The starting design was a 121-residue nanobody (VHH) modelled against a glutaredoxin from Gammaproteobacteria. Its three binding loops, the CDRs, all reached the target, covering a patch where helices lie beside strands.

Target sequence, possibly one domain of the full protein: MTEDSLVLYYREGCHLCEEMAALLFRGWPHLAERLSWRDVDSDAQWRERYGLKVPVLCLNDETICEYFADIERLSARFGAPANPL

Starting nanobody: AVQLQASGGGFVQPGGSLRLSCAASGFTSGLPFMGWFRQAPGKEREFVSSIFSLVDYTNYADSVKGRFTISRDNSKNTVYLQMNSLRAEDTATYYCAKGNGLYLTEDNVYWGQGTQVTVSS

Computed backbone of the complex, before any changes:
Amino acid sequence: MTEDSLVLYYREGCHLCEEMAALLFRGWPHLAERLSWRDVDSDAQWRERYGLKVPVLCLNDETICEYFADIERLSARFGAPANPL
Amino acid sequence: AVQLQASGGGFVQPGGSLRLSCAASGFTSGLPFMGWFRQAPGKEREFVSSIFSLVDYTNYADSVKGRFTISRDNSKNTVYLQMNSLRAEDTATYYCAKGNGLYLTEDNVYWGQGTQVTVSS
């Protein structure tokens, strides 16, 4: 059984992070429910690597989306959204 | 020191309403879910409801859907559980929790002290 590492790097007060979170909960709720939410400002390595790119959605260290949601890429990777976006 | 302070429990007749509050203090950033569990005497603790801090995304146990509403006030670091149409089976100690997952079952979950809810005719 593969244990995928699905992570969203975010920052408190980040408008784009809120938008990506809302889109993920709307379109891929079971995915969004299993995300590991990482506040980039709580870890120096995360801040350095992702702090200028938030929000960053990663699967097993592969960046799926950064800054803006990519609906085509999300759909190709995780299937059609559960609800209209 | 981190603290979750739950309040608002009490006695109520079947069909009545109560509103629980849970105020969080001392937490740094992270742990973006807050919510409620309950435990009746002789039963295992069960999930009731949770809410996400960044957007209005909520989850409810099937047994409470349509009767309970969770909400938040981020300026007060507080979540609320509005409990309507209460039934005898809702009698339990209600515990507030804060953590990094929608179901509040992951590592790094903090629990508050409970508040008693008793529904009795």
């Amino acid at each position: 059984m593969t244990e995928d590492s699905l992570v969203l790097y975010y920052r408190e007060g980040c408008h784009l992070c809120e938008e990506m979170a809302a889109l993920l909960f709307r379109g891929w709720p079971h995915l969004a429910e299993r995300l590991s939410w990482r506040d980039v400002d709580s870890d120096a390595q995360w801040r350095e690597r992702y702090g200028l790119k938030v929000p960053v959605l990663c699967l097993n260290d592969e960046t799926i989306c950064e800054y803006f949601a990519d609906i085509e890429r999300l759909s190709a990777r995780f299937g059609a959204p559960a609800n209209p976006l | 020191a981190v603290q979750l302070q739950a309040s608002g429990g009490g006695f109520v007749q079947p069909g009545g309403s109560l509103r629980l509050s849970c105020a969080a203090s001392g937490f740094t950033s992270g742990l973006p879910f807050m919510g409620w569990f309950r435990q009746a005497p002789g039963k295992e603790r069960e999930f009731v409801s949770s809410i996400f801090s960044l957007v209005d995304y909520t989850n409810y146990a099937d047994s409470v859907k349509g009767r309970f509403t969770i909400s938040r006030d981020n300026s007060k670091n507080t979540v609320y559980l509005q409990m309507n149409s209460l039934r005898a089976e809702d009698t339990a100690t209600y515990y507030c929790a804060k953590g990094n997952g929608l179901y509040l079952t992951e590592d790094n979950v903090y629990w508050g002290q409970g508040t008693q809810v008793t529904v009795s005719s």

Residues are numbered sequentially along each chain, without an antibody numbering scheme. In CDR1, P32 and F33 rested against the target's W37, and F33 also reached the target's F25. CDR2 laid F52, L54, V55 and Y57 across those two aromatic residues and the target's Y10, E18, A21 and A22, while L102 in CDR3 leaned on the target's E33.

None of these nanobodies was made or tested, and both the structures and the effects on binding are predictions. In each round, a script changed the parent sequence, meaning the best design so far, and the variant was compared with that parent.

## Round 1: L54N/Y57L

Two CDR2 residues changed together: L54, which touched the target's Y10 and W37, and Y57, which touched its F25. The variant ranked worse. The model could not place it reliably, so its contacts were unknown. A polar asparagine and the loss of a ring may both have suited this aromatic surface poorly.

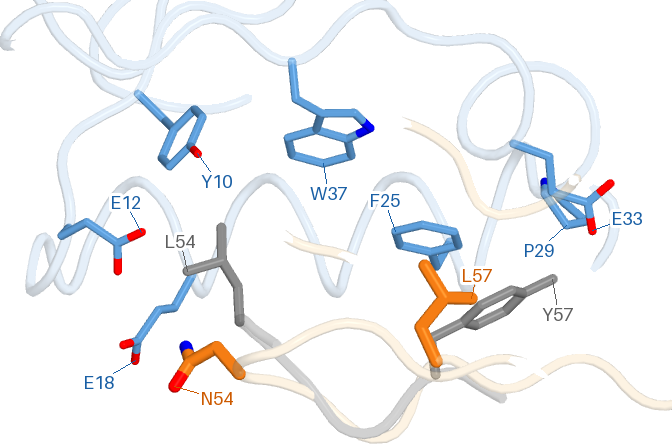
L54N/Y57L laid onto the parent's pose near target Y10, F25 and W37, with old side chains gray, new ones orange and target residues blue. Dashes in these pictures mark polar contacts in a single prediction; a bond that most other predictions lack is treated as absent in the text.

## Round 2: F52S

Serine replaced F52, whose ring sat among the target's A21, F25 and W37. This change was predicted to impair binding, and no dependable pose emerged. A small polar side chain probably could not fill the hydrophobic space that the ring had occupied.

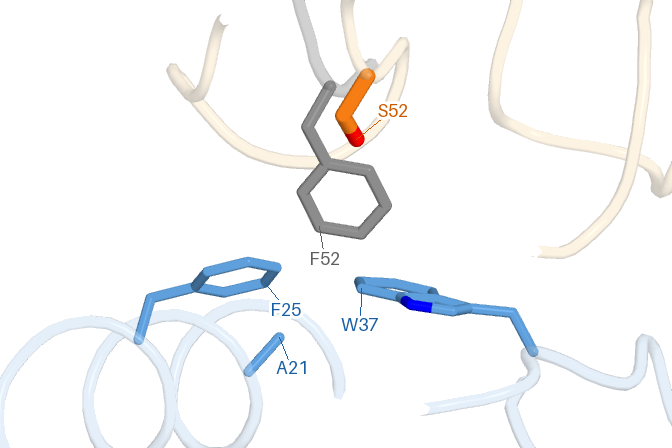
F52S with target A21, F25 and W37.

## Round 3: N100I/Y103R

In CDR3, N100 only grazed the target's L35, S36 and W37, and Y103 brushed its E33. With both replaced, the nanobody was less likely to bind, by the model. Arginine might seem a natural partner for glutamate, but the pose was too uncertain to show such a pairing or to explain the result.

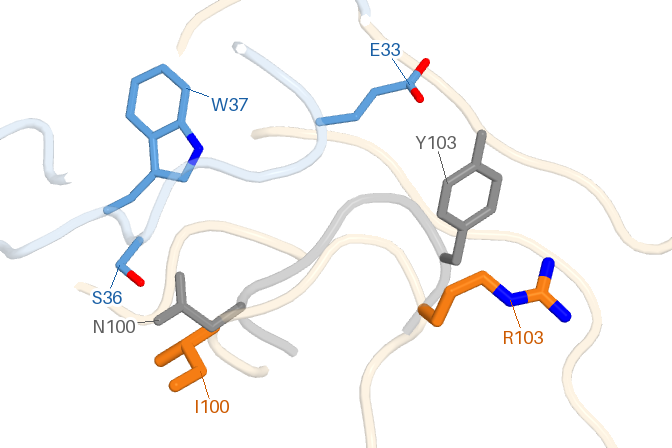
N100I/Y103R with target E33, S36 and W37.

## Round 4: G30M/P32M

Methionines replaced two CDR1 residues: G30, in faint contact with the target's Y10, E12 and D39, and P32, which lay against its W37. The result was expected to be a weaker binder and had no reliable placement. Glycine permits unusual backbone angles and proline restricts them, so either change could have reshaped the loop.

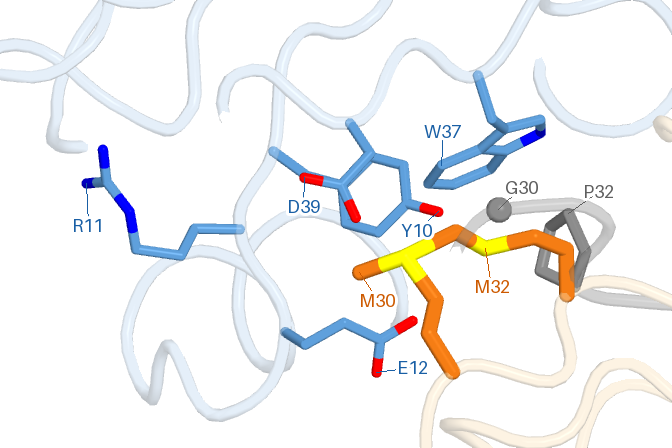
G30M/P32M laid onto the parent's pose near target Y10, E12, W37 and D39.

## Round 5: G101N

G101 in CDR3 had no consistent contact with the target. With asparagine there, the design ranked far better and became the parent sequence. N101 only skimmed the target's L35 and S36, too little to explain so large a gain. One possibility is that replacing a flexible glycine steadied the loop beside the target's strand.

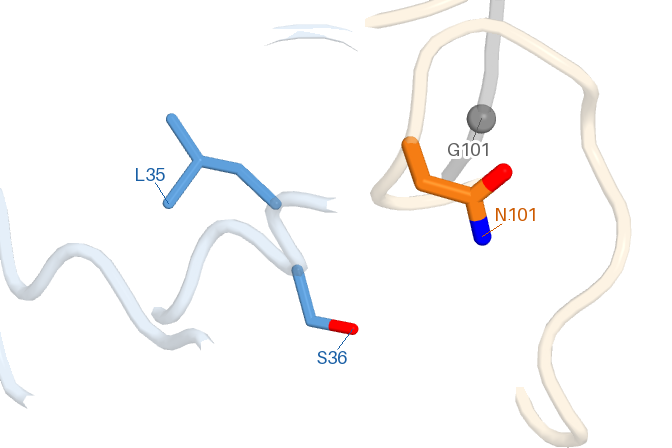
G101N with target L35 and S36.

## Round 6: F52I

The binder's F52, still nestled among the target's A21, F25 and W37, became isoleucine. The model judged this variant less likely to bind. I52 kept only the W37 contact, and the binder's L102 lost a contact with target F25 that it had made in the parent. Being hydrophobic was apparently not enough, as the shorter, branched side chain lacked the ring's reach.

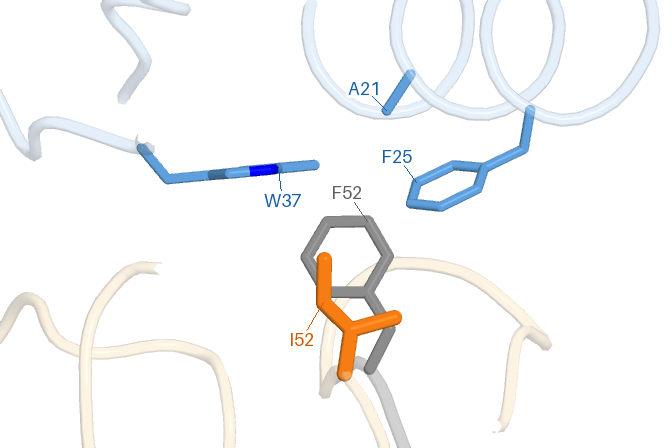
F52I with target A21, F25 and W37.

## Round 7: L54K/N100F

The binder's L54 lay against target Y10 and W37, while its N100 now formed a backbone-to-backbone hydrogen bond with W37. Changing both was predicted to impair binding severely, and the model found no convincing pose. A charge among aromatic rings or extra bulk beside the strand could have been responsible, but the pair did not separate the two.

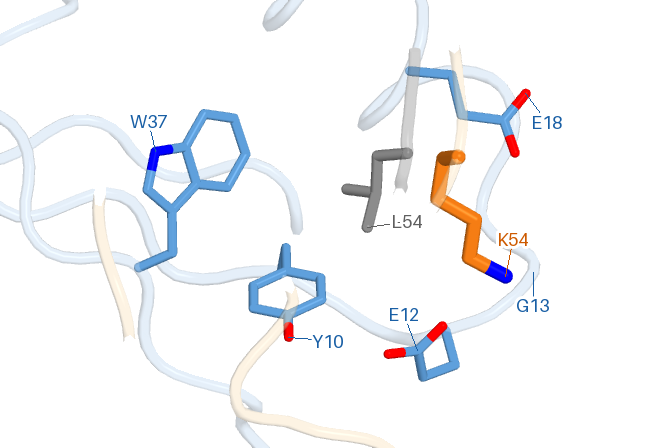
L54K laid onto the parent's pose near target Y10, E12, E18 and W37.

## Round 8: N100L

This time N100, the backbone partner of the target's W37, changed alone. The leucine variant ranked worse. Its hydrogen bond survived, so the contacts did not account for the drop. Asparagine's polar side chain may have supported the loop or suited the surrounding water better.

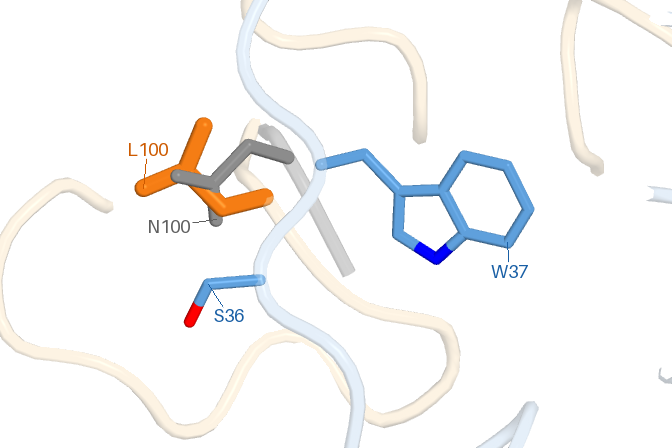
N100L with target S36 and W37.

## Round 9: F33L

F33 in CDR1 spanned the target's F25 and W37. Swapping it for leucine gave what was expected to be a much weaker binder. L33 made no lasting contact with the target, and the binder's V55 left target A22, although the backbone of its G30 gained a hydrogen bond to target Y10. Leucine seemed too short to stand in for the ring at the centre of the interface.

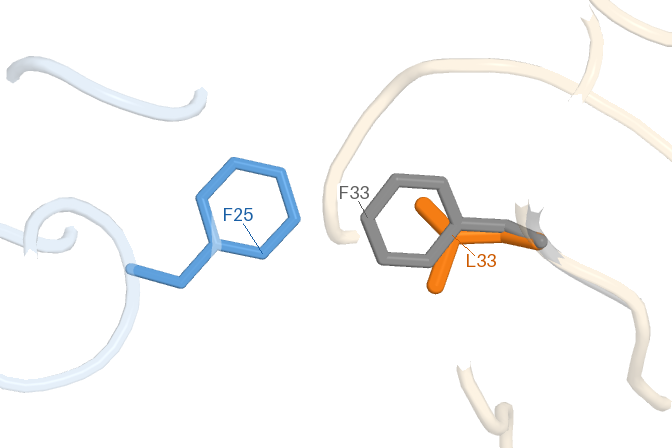
F33L near target F25, with the old binder laid onto the new pose.

## Round 10: N100Y

Tyrosine took the place of N100, whose backbone was bonded to the target's W37. The change was predicted to impair binding. That bond held, and the binder's Y57 gained a hydrogen bond to target E33, but its P32 and L102 lost their contacts with target W37 and F25, respectively. Accommodating the larger side chain may have shifted the loops on the aromatic patch.

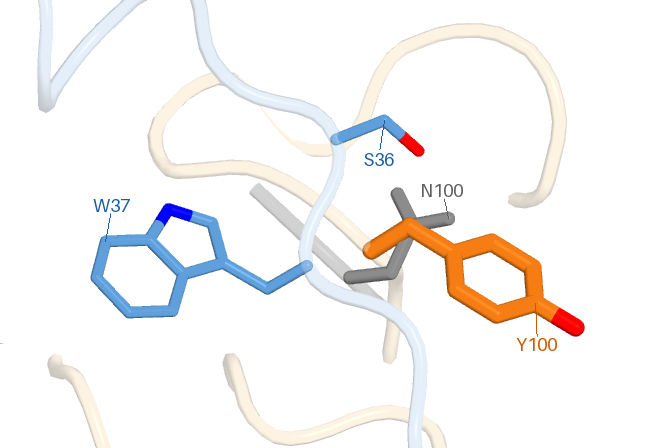
N100Y with target S36 and W37.

## Round 11: N101V

The binder's N101, in light contact with the target's L35 and S36, became valine. By the model, binding was less likely, even though V101 sat more firmly against S36. Valine branches close to the backbone and favors different angles from asparagine, so loop shape may have mattered more than contact here.

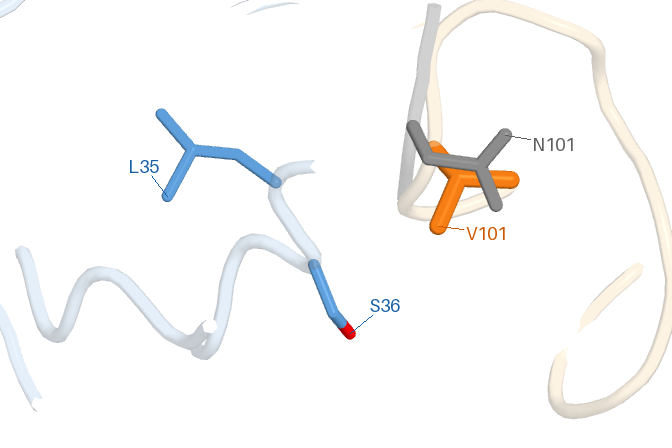
N101V with target L35 and S36.

## Round 12: V55D

V55 in CDR2 rested on E18 and A22 in a target helix. Aspartate at this position ranked far worse, leaving the model without a settled pose. The likely reason was that a negative charge had replaced a hydrophobic contact right beside the negatively charged E18.

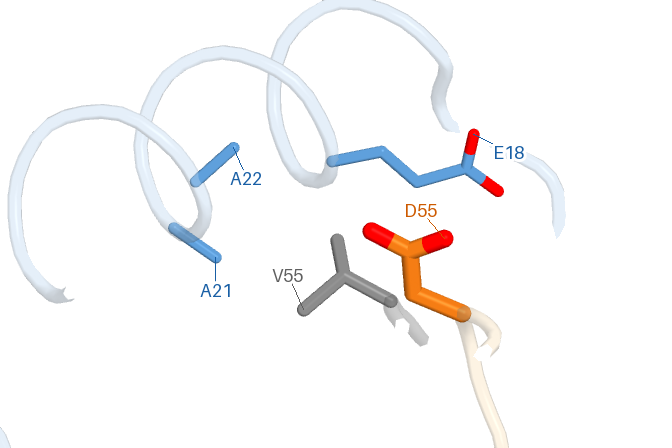
V55D with target E18, A21 and A22.

## Round 13: S29T/S53K

Two serines changed: S29 in CDR1, which grazed the target's D39 and S42, and S53 in CDR2, which had no regular partner. The pair was predicted to improve binding, and both changes joined G101N in the parent sequence.

T29 settled against the target's D41 and S42, and K53 formed a salt bridge with its E12. Elsewhere, the binder's Y57 gained a hydrogen bond to target E33, while its L102 lost contact with target F25. Threonine's extra methyl group and lysine's positive charge could each have helped, but neither was tried alone.

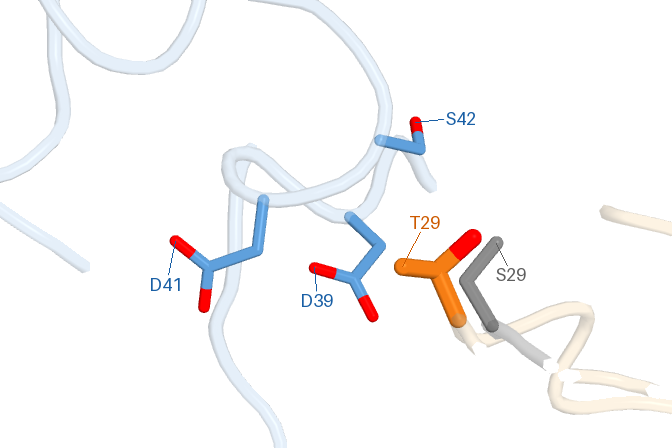
S29T with target D39, D41 and S42.

## Round 14: N101S

Serine replaced N101, which still brushed the target's L35 and S36. The variant was expected to be a weaker binder. S101 kept only a faint touch on L35, and the binder's Y57 lost its hydrogen bond to target E33. Since glycine, valine and serine all trailed asparagine, its particular mix of size, polarity and backbone preference probably suited this loop.

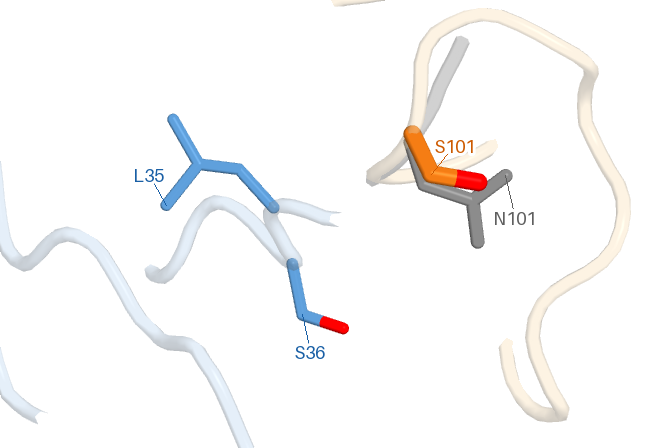
N101S with target L35 and S36.

## Round 15: L54R/E106L

Arginine replaced L54, which contacted the target's Y10 and W37, and leucine replaced E106, a CDR3 residue with no stable target contact. This design was far less likely to bind, by the model, and could not be placed with confidence. Asparagine, lysine and arginine at binder position 54 all pointed to a preference for a hydrophobic side chain, though each had come with a second change.

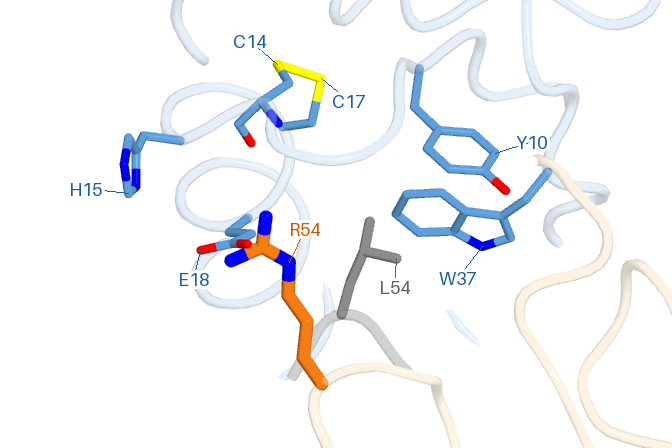
L54R laid onto the parent's pose near target Y10, H15, E18 and W37.

## Round 16: L102A

L102 in CDR3, which leaned on the target's E33, was trimmed to alanine. The variant ranked better and took over as the parent sequence.

A102 made only light contact with the target's A32, E33 and L35, and the binder's V55 picked up target F25. Meanwhile, the binder's T29, L54 and Y57 lost their links to target S42, W37 and E33, respectively. These contacts did not clearly explain the gain, although a smaller side chain may have let the nanobody settle more comfortably.

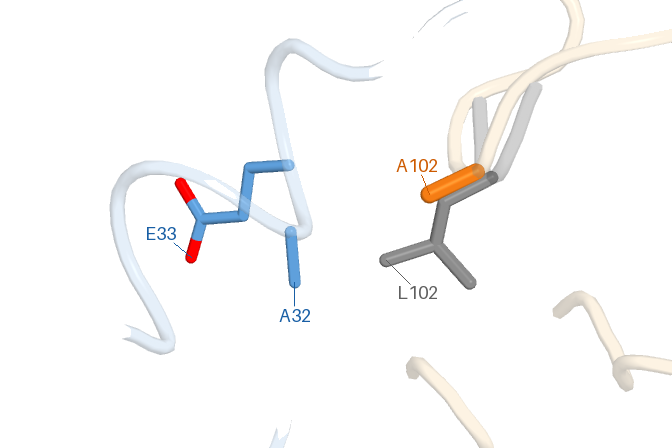
L102A with target A32 and E33.

## Round 17: G30Y

In the new parent, the backbone of G30 in CDR1 formed a hydrogen bond with the target's D39. Putting tyrosine there was predicted to impair binding sharply, and no trustworthy pose remained. As with the earlier methionine, a large side chain may not have fitted where the backbone ran so close to the target.

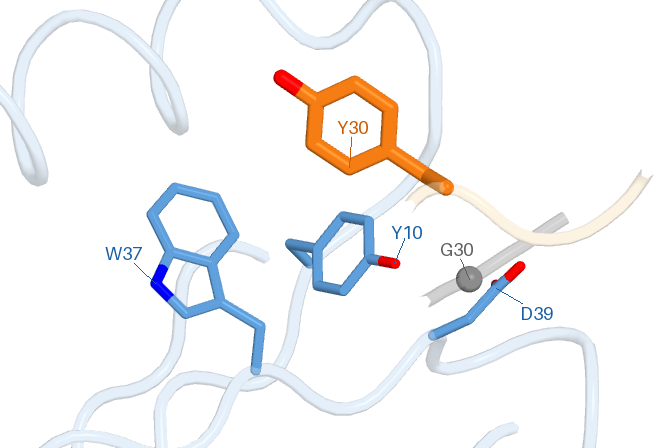
G30Y with target Y10, W37 and D39.

## Round 18: F52M

Methionine replaced F52, which now touched the target's F25 and W37. The design ranked far worse. Like isoleucine before it, M52 held on to W37 alone, suggesting that it took a broad, flat ring to engage both aromatic residues at once.

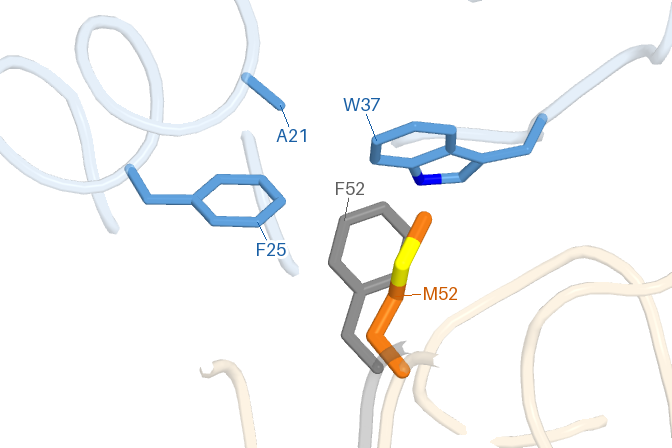
F52M with target A21, F25 and W37.

## Round 19: N100W

The binder's N100, still paired through its backbone with the target's W37, became tryptophan. The model expected a much weaker binder.

W100 kept the hydrogen bond and pressed against the target's W37, R38 and W46. The binder's L54, V55 and Y57 also regained contacts with target W37, A22 and E33, respectively, so the contacts did not explain the loss. Every replacement tried for N100 was larger and more hydrophobic, which may have cost more in loop strain or solvent exposure than any new contact repaid.

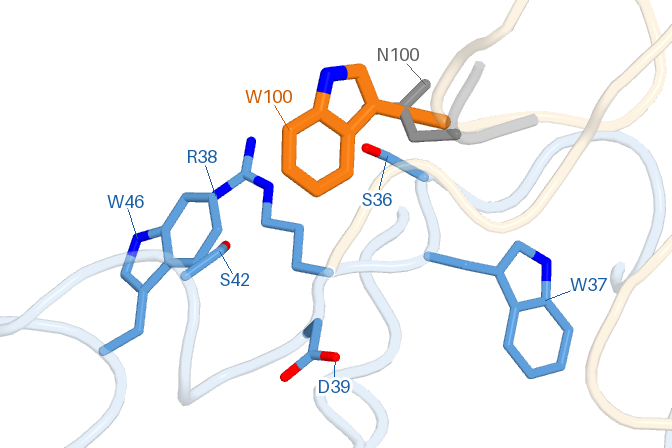
N100W with target S36, W37, R38 and W46.

## The final design

The best design was the one from round 16, carrying S29T/S53K/G101N/L102A. It ranked far better than the start, and its interface was predicted with confidence.

Final nanobody: AVQLQASGGGFVQPGGSLRLSCAASGFTTGLPFMGWFRQAPGKEREFVSSIFKLVDYTNYADSVKGRFTISRDNSKNTVYLQMNSLRAEDTATYYCAKGNNAYLTEDNVYWGQGTQVTVSS

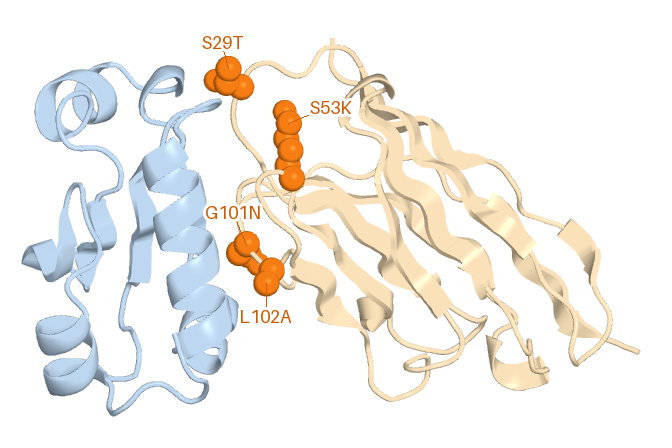
The whole final complex, with the target pale blue, the binder pale orange and the side chains of S29T/S53K/G101N/L102A as orange spheres.

## What this target wants

The predictions favored an aromatic core over the target's F25 and W37. In the final model, the binder's F52 touched both, P32 and F33 lay against W37, and V55 and Y57 covered F25. Phenylalanine was preferred at binder positions 33 and 52 even over the other hydrophobic residues tried. Beside them, the model favored nonpolar L54 against target Y10 and V55 against the helix, though the evidence for P32, L54 and Y57 came only from paired changes.

Along the target's strand, the predictions favored backbone hydrogen bonds from compact residues: binder G30 to target D39, and binder N100 to target W37. Asparagine was also the best residue tried at binder position 101, and alanine beat leucine at 102, although neither made much direct contact.

At the acidic rim, the favored pair was T29 and K53. In the final model, both touched the target's E12, with K53 forming a salt bridge to it and T29 also hydrogen bonding to target D39. The binder's Y103 rested against target E33.

By these predictions, a design should avoid removing the central rings, putting polar or charged residues at binder positions 54 and 55, or adding bulk at 30 and 100. Extra contacts alone were a poor guide to how a variant would rank.